A binder for this site has to cover greasy surface while satisfying the polar groups around it. The site, on a putative acrEF/envCD operon repressor from Atlantibacter, sets tyrosine, tryptophan and leucine side chains among hydroxyl groups and positive charges, which are costly to bury without a partner.

The target sequence: MRKTKLDSMRTRQLLIDTAIQEFARRGVSSTTLTDIADAAHVTRGAIYWHFSSKAELFNEIWKQQVELKEEIAVNNMTEDDSDPLTALRQKLITLLKTVATDPKYRALMEILYHKCEFTEDMITECEIKDITCFDRQSMAAALQRCIDSGQISATLNINVAIILLQSCLNGIISDWLSQPDSFNLFSLVDILVDNMLKMILAEPQQKQTEQSRRHRSVNQAYI

The starting binder, a 64-residue miniprotein with three helices: SDDEILAVLKEFYEKIESTDDEEEALELMKEYKQKISDYADDNGISSDEEEELALEYEDKLEQQ

A model of the two together, with the target as the first chain:
């Protein structure tokens, strides 16, 4: 019986899904294409037909997450203009809850934080974080909407706020994955997000300090 | 012409089974994909028909 293009796409997807599980379990460097084929119950020839390298398969995992990111962005765009701070809060909550509750997303985060030695033929760690975490451009836009609505001070340095928020998200996820029993991520998400936002919402320092710092840092611009 | 593509695929999978080194296996795959493409070009076989024949052989292997 002739194999259809649809059946081949299903086999390709099976290999991608199997690779996510094997990479998360064994590590990227410790997993061969043959190991993935064995776990998926397909022949070595079949996986080599679909992928010319382990890096190609690795990169395809993250290409598929681009579509999910776009879907999440569309679903979270409703009513952003009416309460931008609540919309930002909900995006942060949704990200951390997804890590805690979605086995596939947890496996992707395990690969990202603990199971991959990045090489030059792979998508970069920074690019993966922009795909799977709250990306810097979207975060900047969300913060700017909060400033425009008056919910956050116009003196906020958006670049500093992004560094702080991303550092908190990365640390929470990485630490939880390393030792999931150390705290209950799902039950703590609201408190963690609220404290991250409190750090950003702190009252601004006097304008004199801002001008002095900007003048001294002409060579070192605020990012 | 169908039989010739299937014979190339058979040779490829037999060589793959005898190869322990993954890098060598991937290079063999590149070589055999090029052979199939060259044969298809030489015989006026469309890329859709070429893909269907490769998928047909892949299905036979999975049934083993």
């Amino acid at each position: 019986m002739r194999k259809t293009k649809l059946d081949s796409m299903r086999t390709r997807q099976l290999l991608i899904d199997t690779a996510i599980q094997e990479f998360a379990r064994r590590g990227v460097s410790s997993t061969t294409l043959t190991d993935i084929a064995d776990a998926a119950h397909v022949t070595r020839g079949a996986i080599y037909w679909h992928f010319s390298s382990k890096a190609e398969l690795f990169n395809e995992i993250w290409k598929q997450q681009v579509e999910l990111k776009e879907e999440i962005a569309v679903n979270n765009m409703t009513e952003d203009d009416s309460d931008p701070l609540t919309a930002l809060r909900q995006k942060l909550i949704t990200l951390l809850k997804t890590v805690a509750t979605d086995p596939k997303y947890r496996a992707l985060m395990e690969i990202l934080y603990h199971k991959c030695e990045f090489t030059e033929d792979m998508i970069t760690e920074c690019e993966i974080k922009d795909i799977t975490c709250f990306d810097r451009q979207s975060m900047a836009a969300a913060l700017q909407r909060c400033i425009d609505s008056g919910q956050i001070s116009a003196t906020l340095n958006i670049n500093v706020a992004i560094i702080l928020l991303q550092s908190c998200l990365n640390g929470i996820i990485s630490d939880w994955l390393s030792q999931p029993d150390s705290f209950n991520l799902f039950s703590l998400v609201d408190i963690l997000v609220d404290n991250m936002l409190k750090m950003i919402l702190a009252e601004p320092q006097q304008k004199q300090t801002e001008q002095s710092r900007r003048h001294r840092s002409v060579n070192q611009a605020y990012i | 012409s169908d039989d010739e593509i299937l014979a190339v695929l058979k040779e490829f999978y037999e060589k793959i089974e005898s190869t322990d080194d993954e890098e060598e296996a991937l290079e063999l795959m590149k070589e055999y994909k090029q052979k199939i493409s060259d044969y298809a070009d030489d015989n006026g076989i469309s890329s859709d028909e070429e893909e269907e024949l490769a998928l047909e052989y892949e299905d036979k292997l999975e049934q083993q």

All structures and binding changes here are a computer model's predictions, not observations. Each design is made from, and compared with, the best one so far, called the template. The first template is the starting binder, which the model cannot place reliably on the target.

Q: What do I16T and E17D in helix 1, E22S in helix 2 and L55A in helix 3 do together? None of the original residues has a known target partner.

A: They are expected to hurt, and are dropped. The binder still finds no reliable position, so contacts offer no explanation.

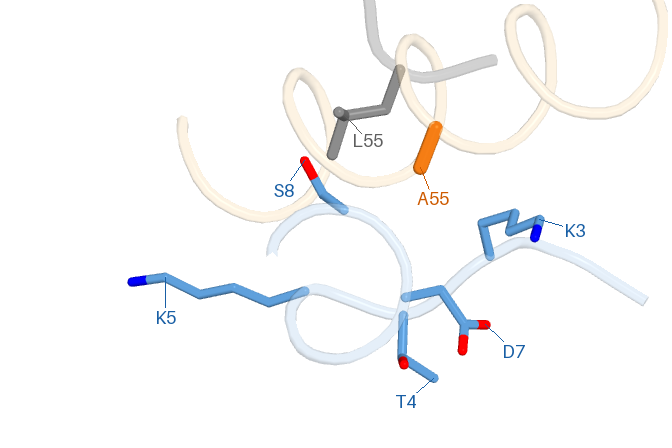
L55A beside target Lys3, Thr4, Lys5 and Ser8, with the old side chain gray, the new one orange and target residues blue. The close-ups each come from a single predicted structure, whose polar contacts are dashed; some don't hold up in repeat predictions, and the text doesn't count them.

Q: How do I16V in helix 1 and E51Q in helix 3 compare with that same unplaced template?

A: The score is about level, so the template stays. Val16 does rest against target Arg44, Gly45 and Tyr48, with a backbone hydrogen bond to Arg44, while Gln51 has no lasting partner.

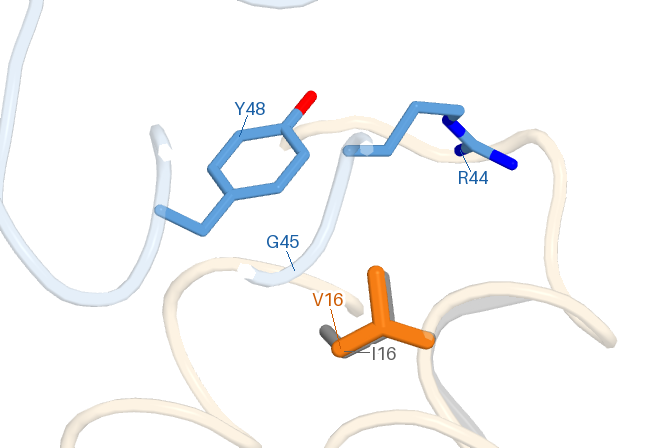
I16V with target Arg44, Gly45 and Tyr48.

Q: What follows from E22D in helix 2 and D59W in helix 3, neither position having established contacts?

A: The design is expected to be a stronger binder and becomes the template. Asp22 lies against target Leu33 and Tyr48, hydrogen bonding to the Leu33 backbone and to Thr34 and Tyr48. Trp59 meets target Met1 and Lys3 and bonds to the Met1 backbone. Either substitution could be responsible.

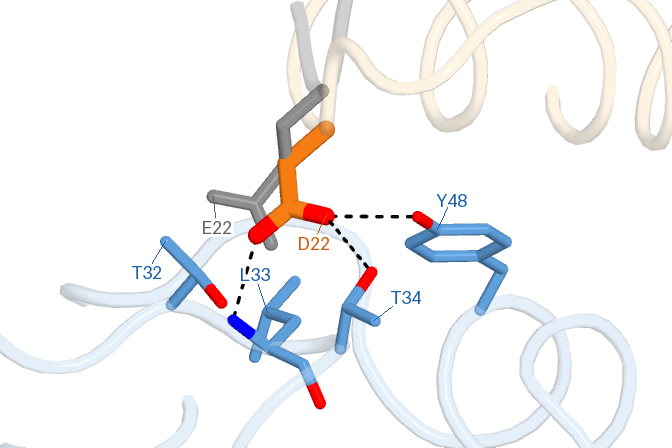
E22D with target Thr32, Leu33, Thr34 and Tyr48.

Q: What about D21Y, D22N, M29F and K33F? Loop residue Asp21 grazes target Arg44. In helix 2, Asp22 makes the bonds just described, Met29 covers target Tyr48 and Trp49, and Lys33 lies on Trp49 and bonds to its backbone.

A: The set is predicted to diminish binding greatly, and no dependable complex remains. Lost polar bonds or crowding by the new rings could be the cause.

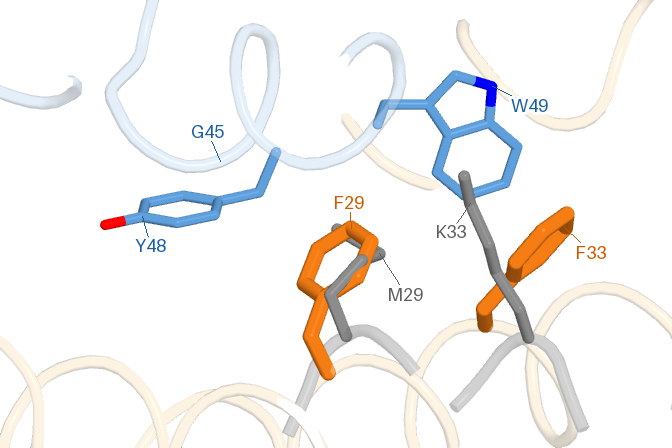
M29F and K33F with target Gly45, Tyr48 and Trp49.

Q: How do K33R and L61M fare? Lys33 holds target Trp49, while Leu61 in helix 3 touches target Gly45 and Trp49 and makes a backbone hydrogen bond to Thr43.

A: This design is inferior by the score, and its placement becomes uncertain. Charge and greasiness are preserved, so shape may matter at one or both positions.

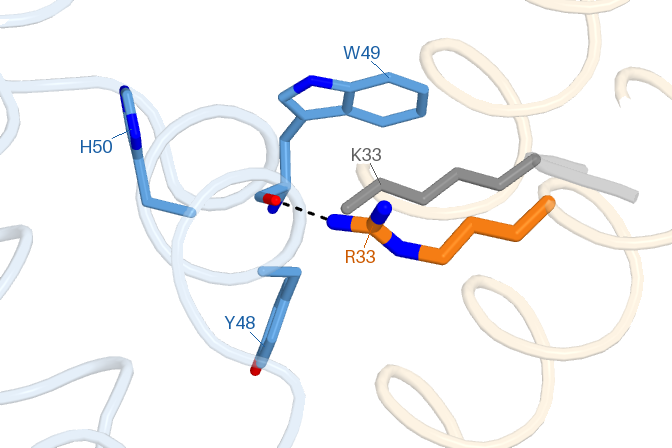
K33R with target Tyr48, Trp49 and His50.

Q: What does D22M do to the position that bonds with target Leu33, Thr34 and Tyr48?

A: It is expected to hurt, leaving the binder without a clear seat. Methionine could cover leucine and tyrosine, but presumably cannot replace the carboxylate's hydrogen bonds.

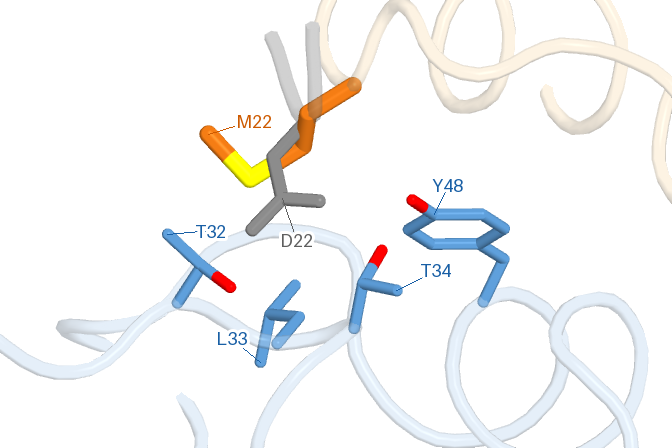
D22M with target Thr32, Leu33, Thr34 and Tyr48.

Q: In helix 3, Glu52 only brushes target Arg2. What does E52D do?

A: Predicted binding is essentially unchanged, and the substitution is not kept. Asp52 has no regular partner, though binder Tyr57 now meets target Trp49. Probably little depends on so faint a contact.

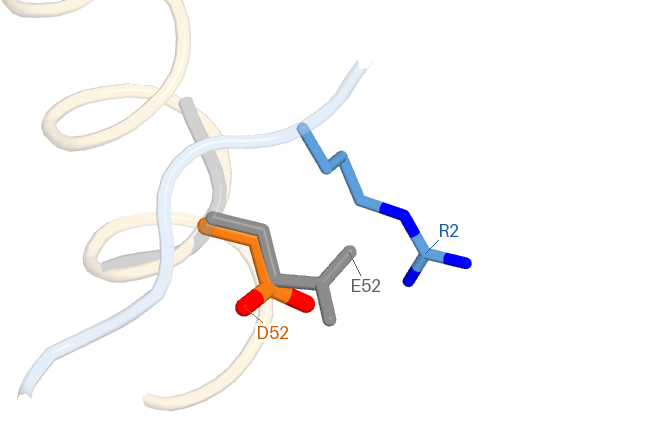
E52D with target Arg2.

Q: Ala40 in helix 2 has no persistent contact with the target. What comes of A40V?

A: It is predicted to boost binding and enters the template. Val40 has no steady partner either, so the contacts do not explain the gain.

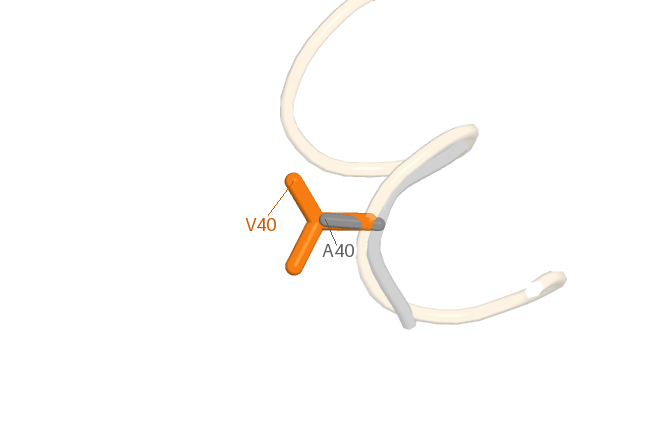
A40V, with no target residue near enough to draw.

Q: What happens with K33W and E58Q? Lys33 holds target Trp49. Glu58, in helix 3, also touches Trp49, forms a salt bridge with target Lys3 and hydrogen bonds to Ser8 and His50.

A: A much weaker binder is expected, with no trustworthy placement. Both substitutions remove a charge near Trp49, and their effects cannot be separated.

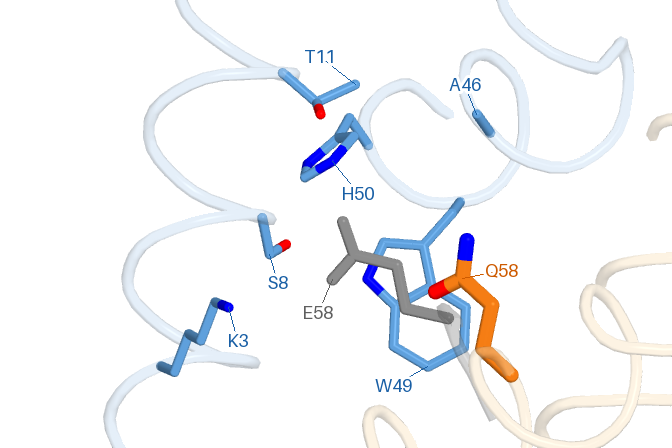
E58Q with target Lys3, Ser8, Trp49 and His50.

Q: And E52A with E62A, both in helix 3? Glu52 skims target Arg2, whereas Glu62 pairs with target Lys3 and hydrogen bonds to Thr11.

A: The pair is far inferior by the score, and the modelled complex loses definition. Glu62 has more to lose, making it the likelier but unproven cause.

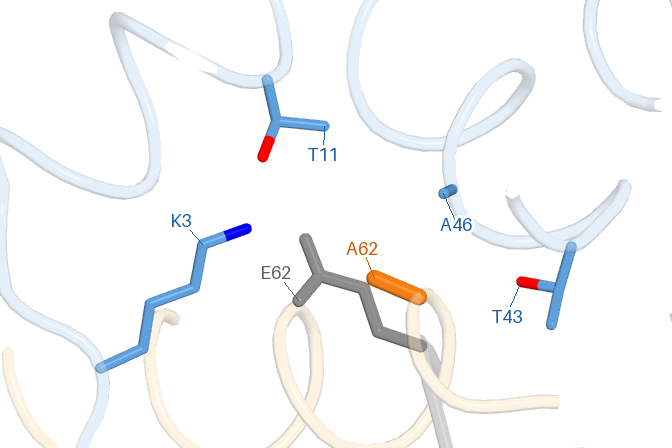
E62A with target Lys3, Thr11, Thr43 and Ala46.

Q: What do D20W and D22V bring? Loop residue Asp20 lightly touches target Arg44, and Asp22 bonds to target Leu33, Thr34 and Tyr48.

A: They are expected to hurt badly, and the model cannot settle the binder. Valine, like methionine, offers no side-chain hydrogen bonds, although Trp20 may share the blame.

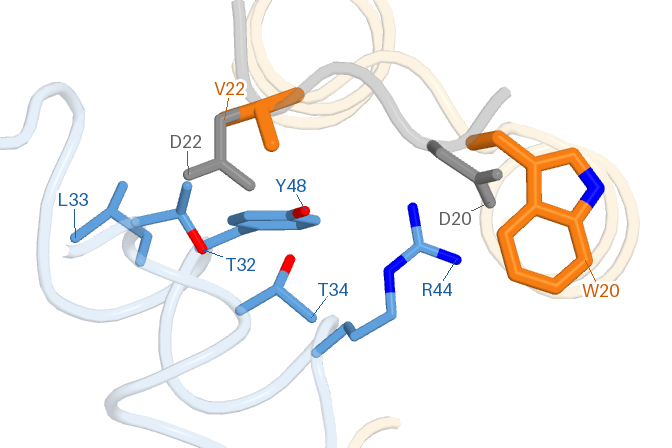
D22V and D20W with target Leu33, Thr34, Arg44 and Tyr48.

Q: What does E58A do alone, given that Glu58 engages target Lys3, Ser8, Trp49 and His50?

A: Predicted binding diminishes sharply, and no reliable arrangement is found. This template apparently depends on the glutamate's salt bridge and hydrogen bonds, which alanine cannot supply.

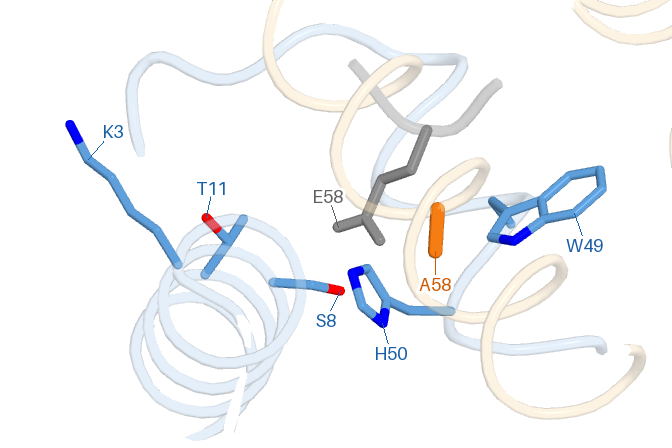
E58A with target Lys3, Ser8, Trp49 and His50.

Q: How do M29H and W59I perform? Met29 covers target Gly45, Tyr48 and Trp49, while Trp59 rests on target Met1 and bonds to its backbone.

A: The design is expected to be a far weaker binder, its position unresolved. Polar histidine may suit the aromatic patch poorly, and isoleucine lacks tryptophan's hydrogen bond donor.

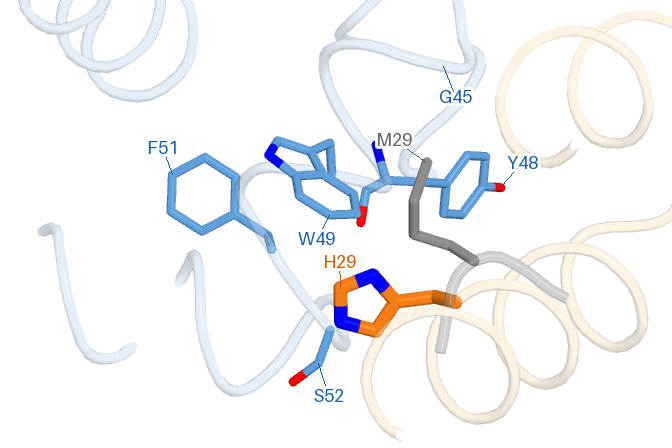
M29H with target Gly45, Tyr48 and Trp49.

Q: What is the effect of L61Q and E62K? Leu61 touches target Thr43, Gly45 and Trp49, and Glu62 bonds to target Lys3 and Thr11.

A: Together they are expected to hurt severely, with no convincing complex. Lys62 may repel target Lys3, and Gln61 would bring a polar group to a greasy contact.

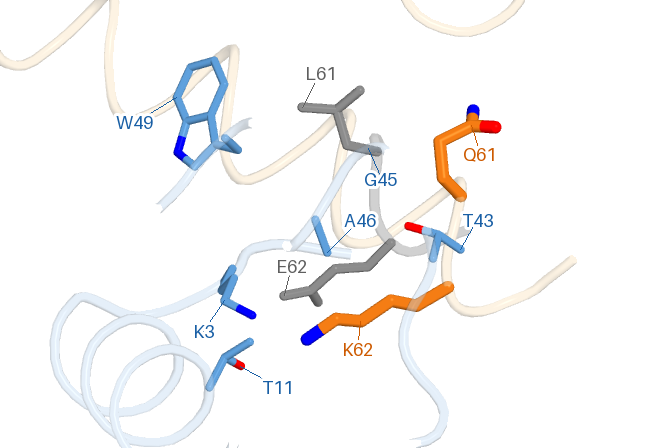
E62K and L61Q, laid onto the template's pose, with target Lys3, Thr11, Gly45 and Trp49.

Q: D22E lengthens the acid that bonds to target Leu33, Thr34 and Tyr48. What results?

A: It is inferior by the score. Glu22 touches target Thr32, Leu33 and Tyr48 and bonds to the backbone of Leu33 and Thr34, but the bonds to the Thr34 and Tyr48 side chains disappear. The extra carbon probably misplaces the carboxylate, which suggests that E22D contributes to the earlier gain.

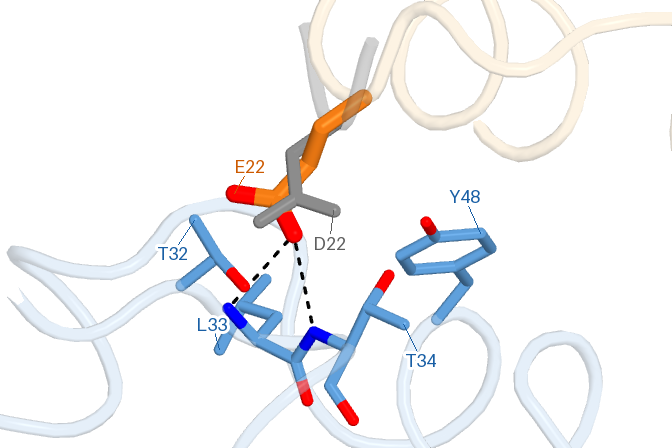
D22E with target Thr32, Leu33, Thr34 and Tyr48.

Q: Ala25 in helix 2 sits against target Tyr48. What does A25G do?

A: It is expected to help and joins the template. Gly25 hardly reaches Tyr48. Binder Ile16 loses its backbone bond to target Arg44, but binder Glu17 gains bonds to Arg44 and Gly45, and binder Gln64 meets target Thr43. Removing the methyl group may let the binder settle differently around the ring.

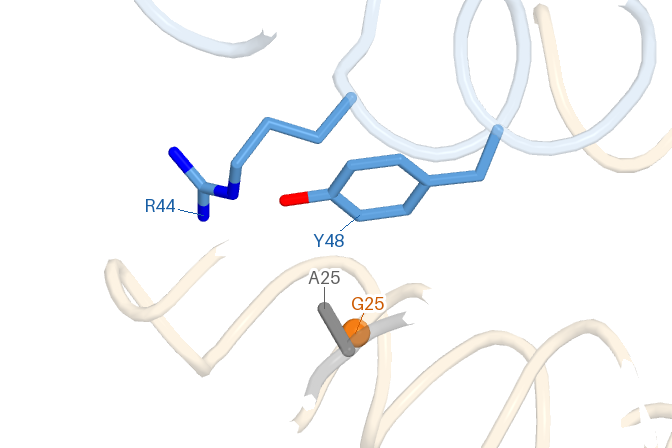
A25G with target Arg44 and Tyr48.

Q: What do D41R, E52D, E58A and W59E do together? Asp41 in helix 2 has no regular partner, and Glu52 grazes target Arg2. Glu58 engages target Lys3, Ser8, Trp49 and His50, and Trp59 lies on target Met1 and Lys3.

A: The combination is superior by the score and becomes the template. Arg41 and Ala58 make no steady contacts, and Glu59 just reaches target Thr4. New salt bridges join Asp52 to target Lys5 and binder Asp20 to target Arg44, and binder Leu55 meets target Ser8. Binder Ile36 leaves target Trp49, and binder Leu61 leaves Thr43 and Gly45. Helix 3 seems to shift, which could explain why losing Glu58 is now tolerated, but no single substitution can be credited.

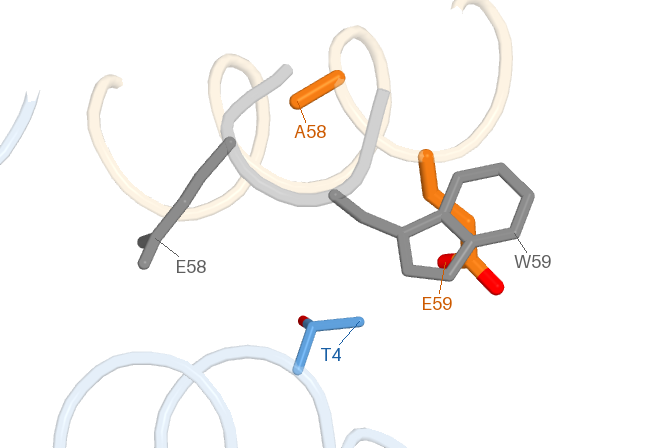
E58A and W59E beside target Thr4, with the old binder laid onto the new pose.

This last design is the best overall, expected to be a far stronger binder than the start, and its interface is modelled with confidence. Relative to the start it carries E22D, A25G, A40V, D41R, E52D, E58A and D59E.

Its sequence: SDDEILAVLKEFYEKIESTDDDEEGLELMKEYKQKISDYVRDNGISSDEEEDLALEYAEKLEQQ

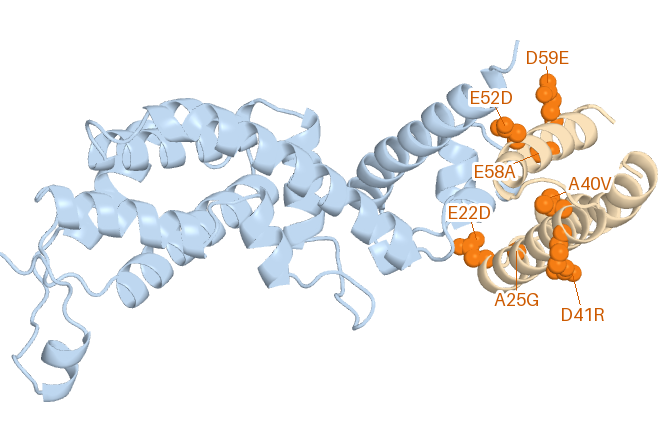
The final complex, target pale blue and binder pale orange, with side chains that differ from the start as orange spheres.

The predictions favor a binder that covers target Tyr48 and Trp49 and meets the surrounding polar groups with well-placed acids. The clearest preference is aspartate at binder position 22, bonding to target Leu33, Thr34 and Tyr48, where both glutamate and methionine do worse. Glycine is favored over alanine at 25. Binder Ile16, Leu26, Met29 and Ala54 supply nonpolar cover for the two rings, and binder Lys33 lies along Trp49 and bonds to its backbone.

At the edges, binder Glu17, Thr19 and Asp20 hold target Arg44, while binder Glu51 and Asp52 pair with target Lys5, with binder Leu55 alongside. Valine at 40 is favored for reasons the contacts do not reveal.

The predictions argue against nonpolar residues at binder position 22 and, less firmly because those substitutions come in groups, against rings at 29 and 33. They also discourage removing a well-connected acid from helix 3 unless other contacts take its place.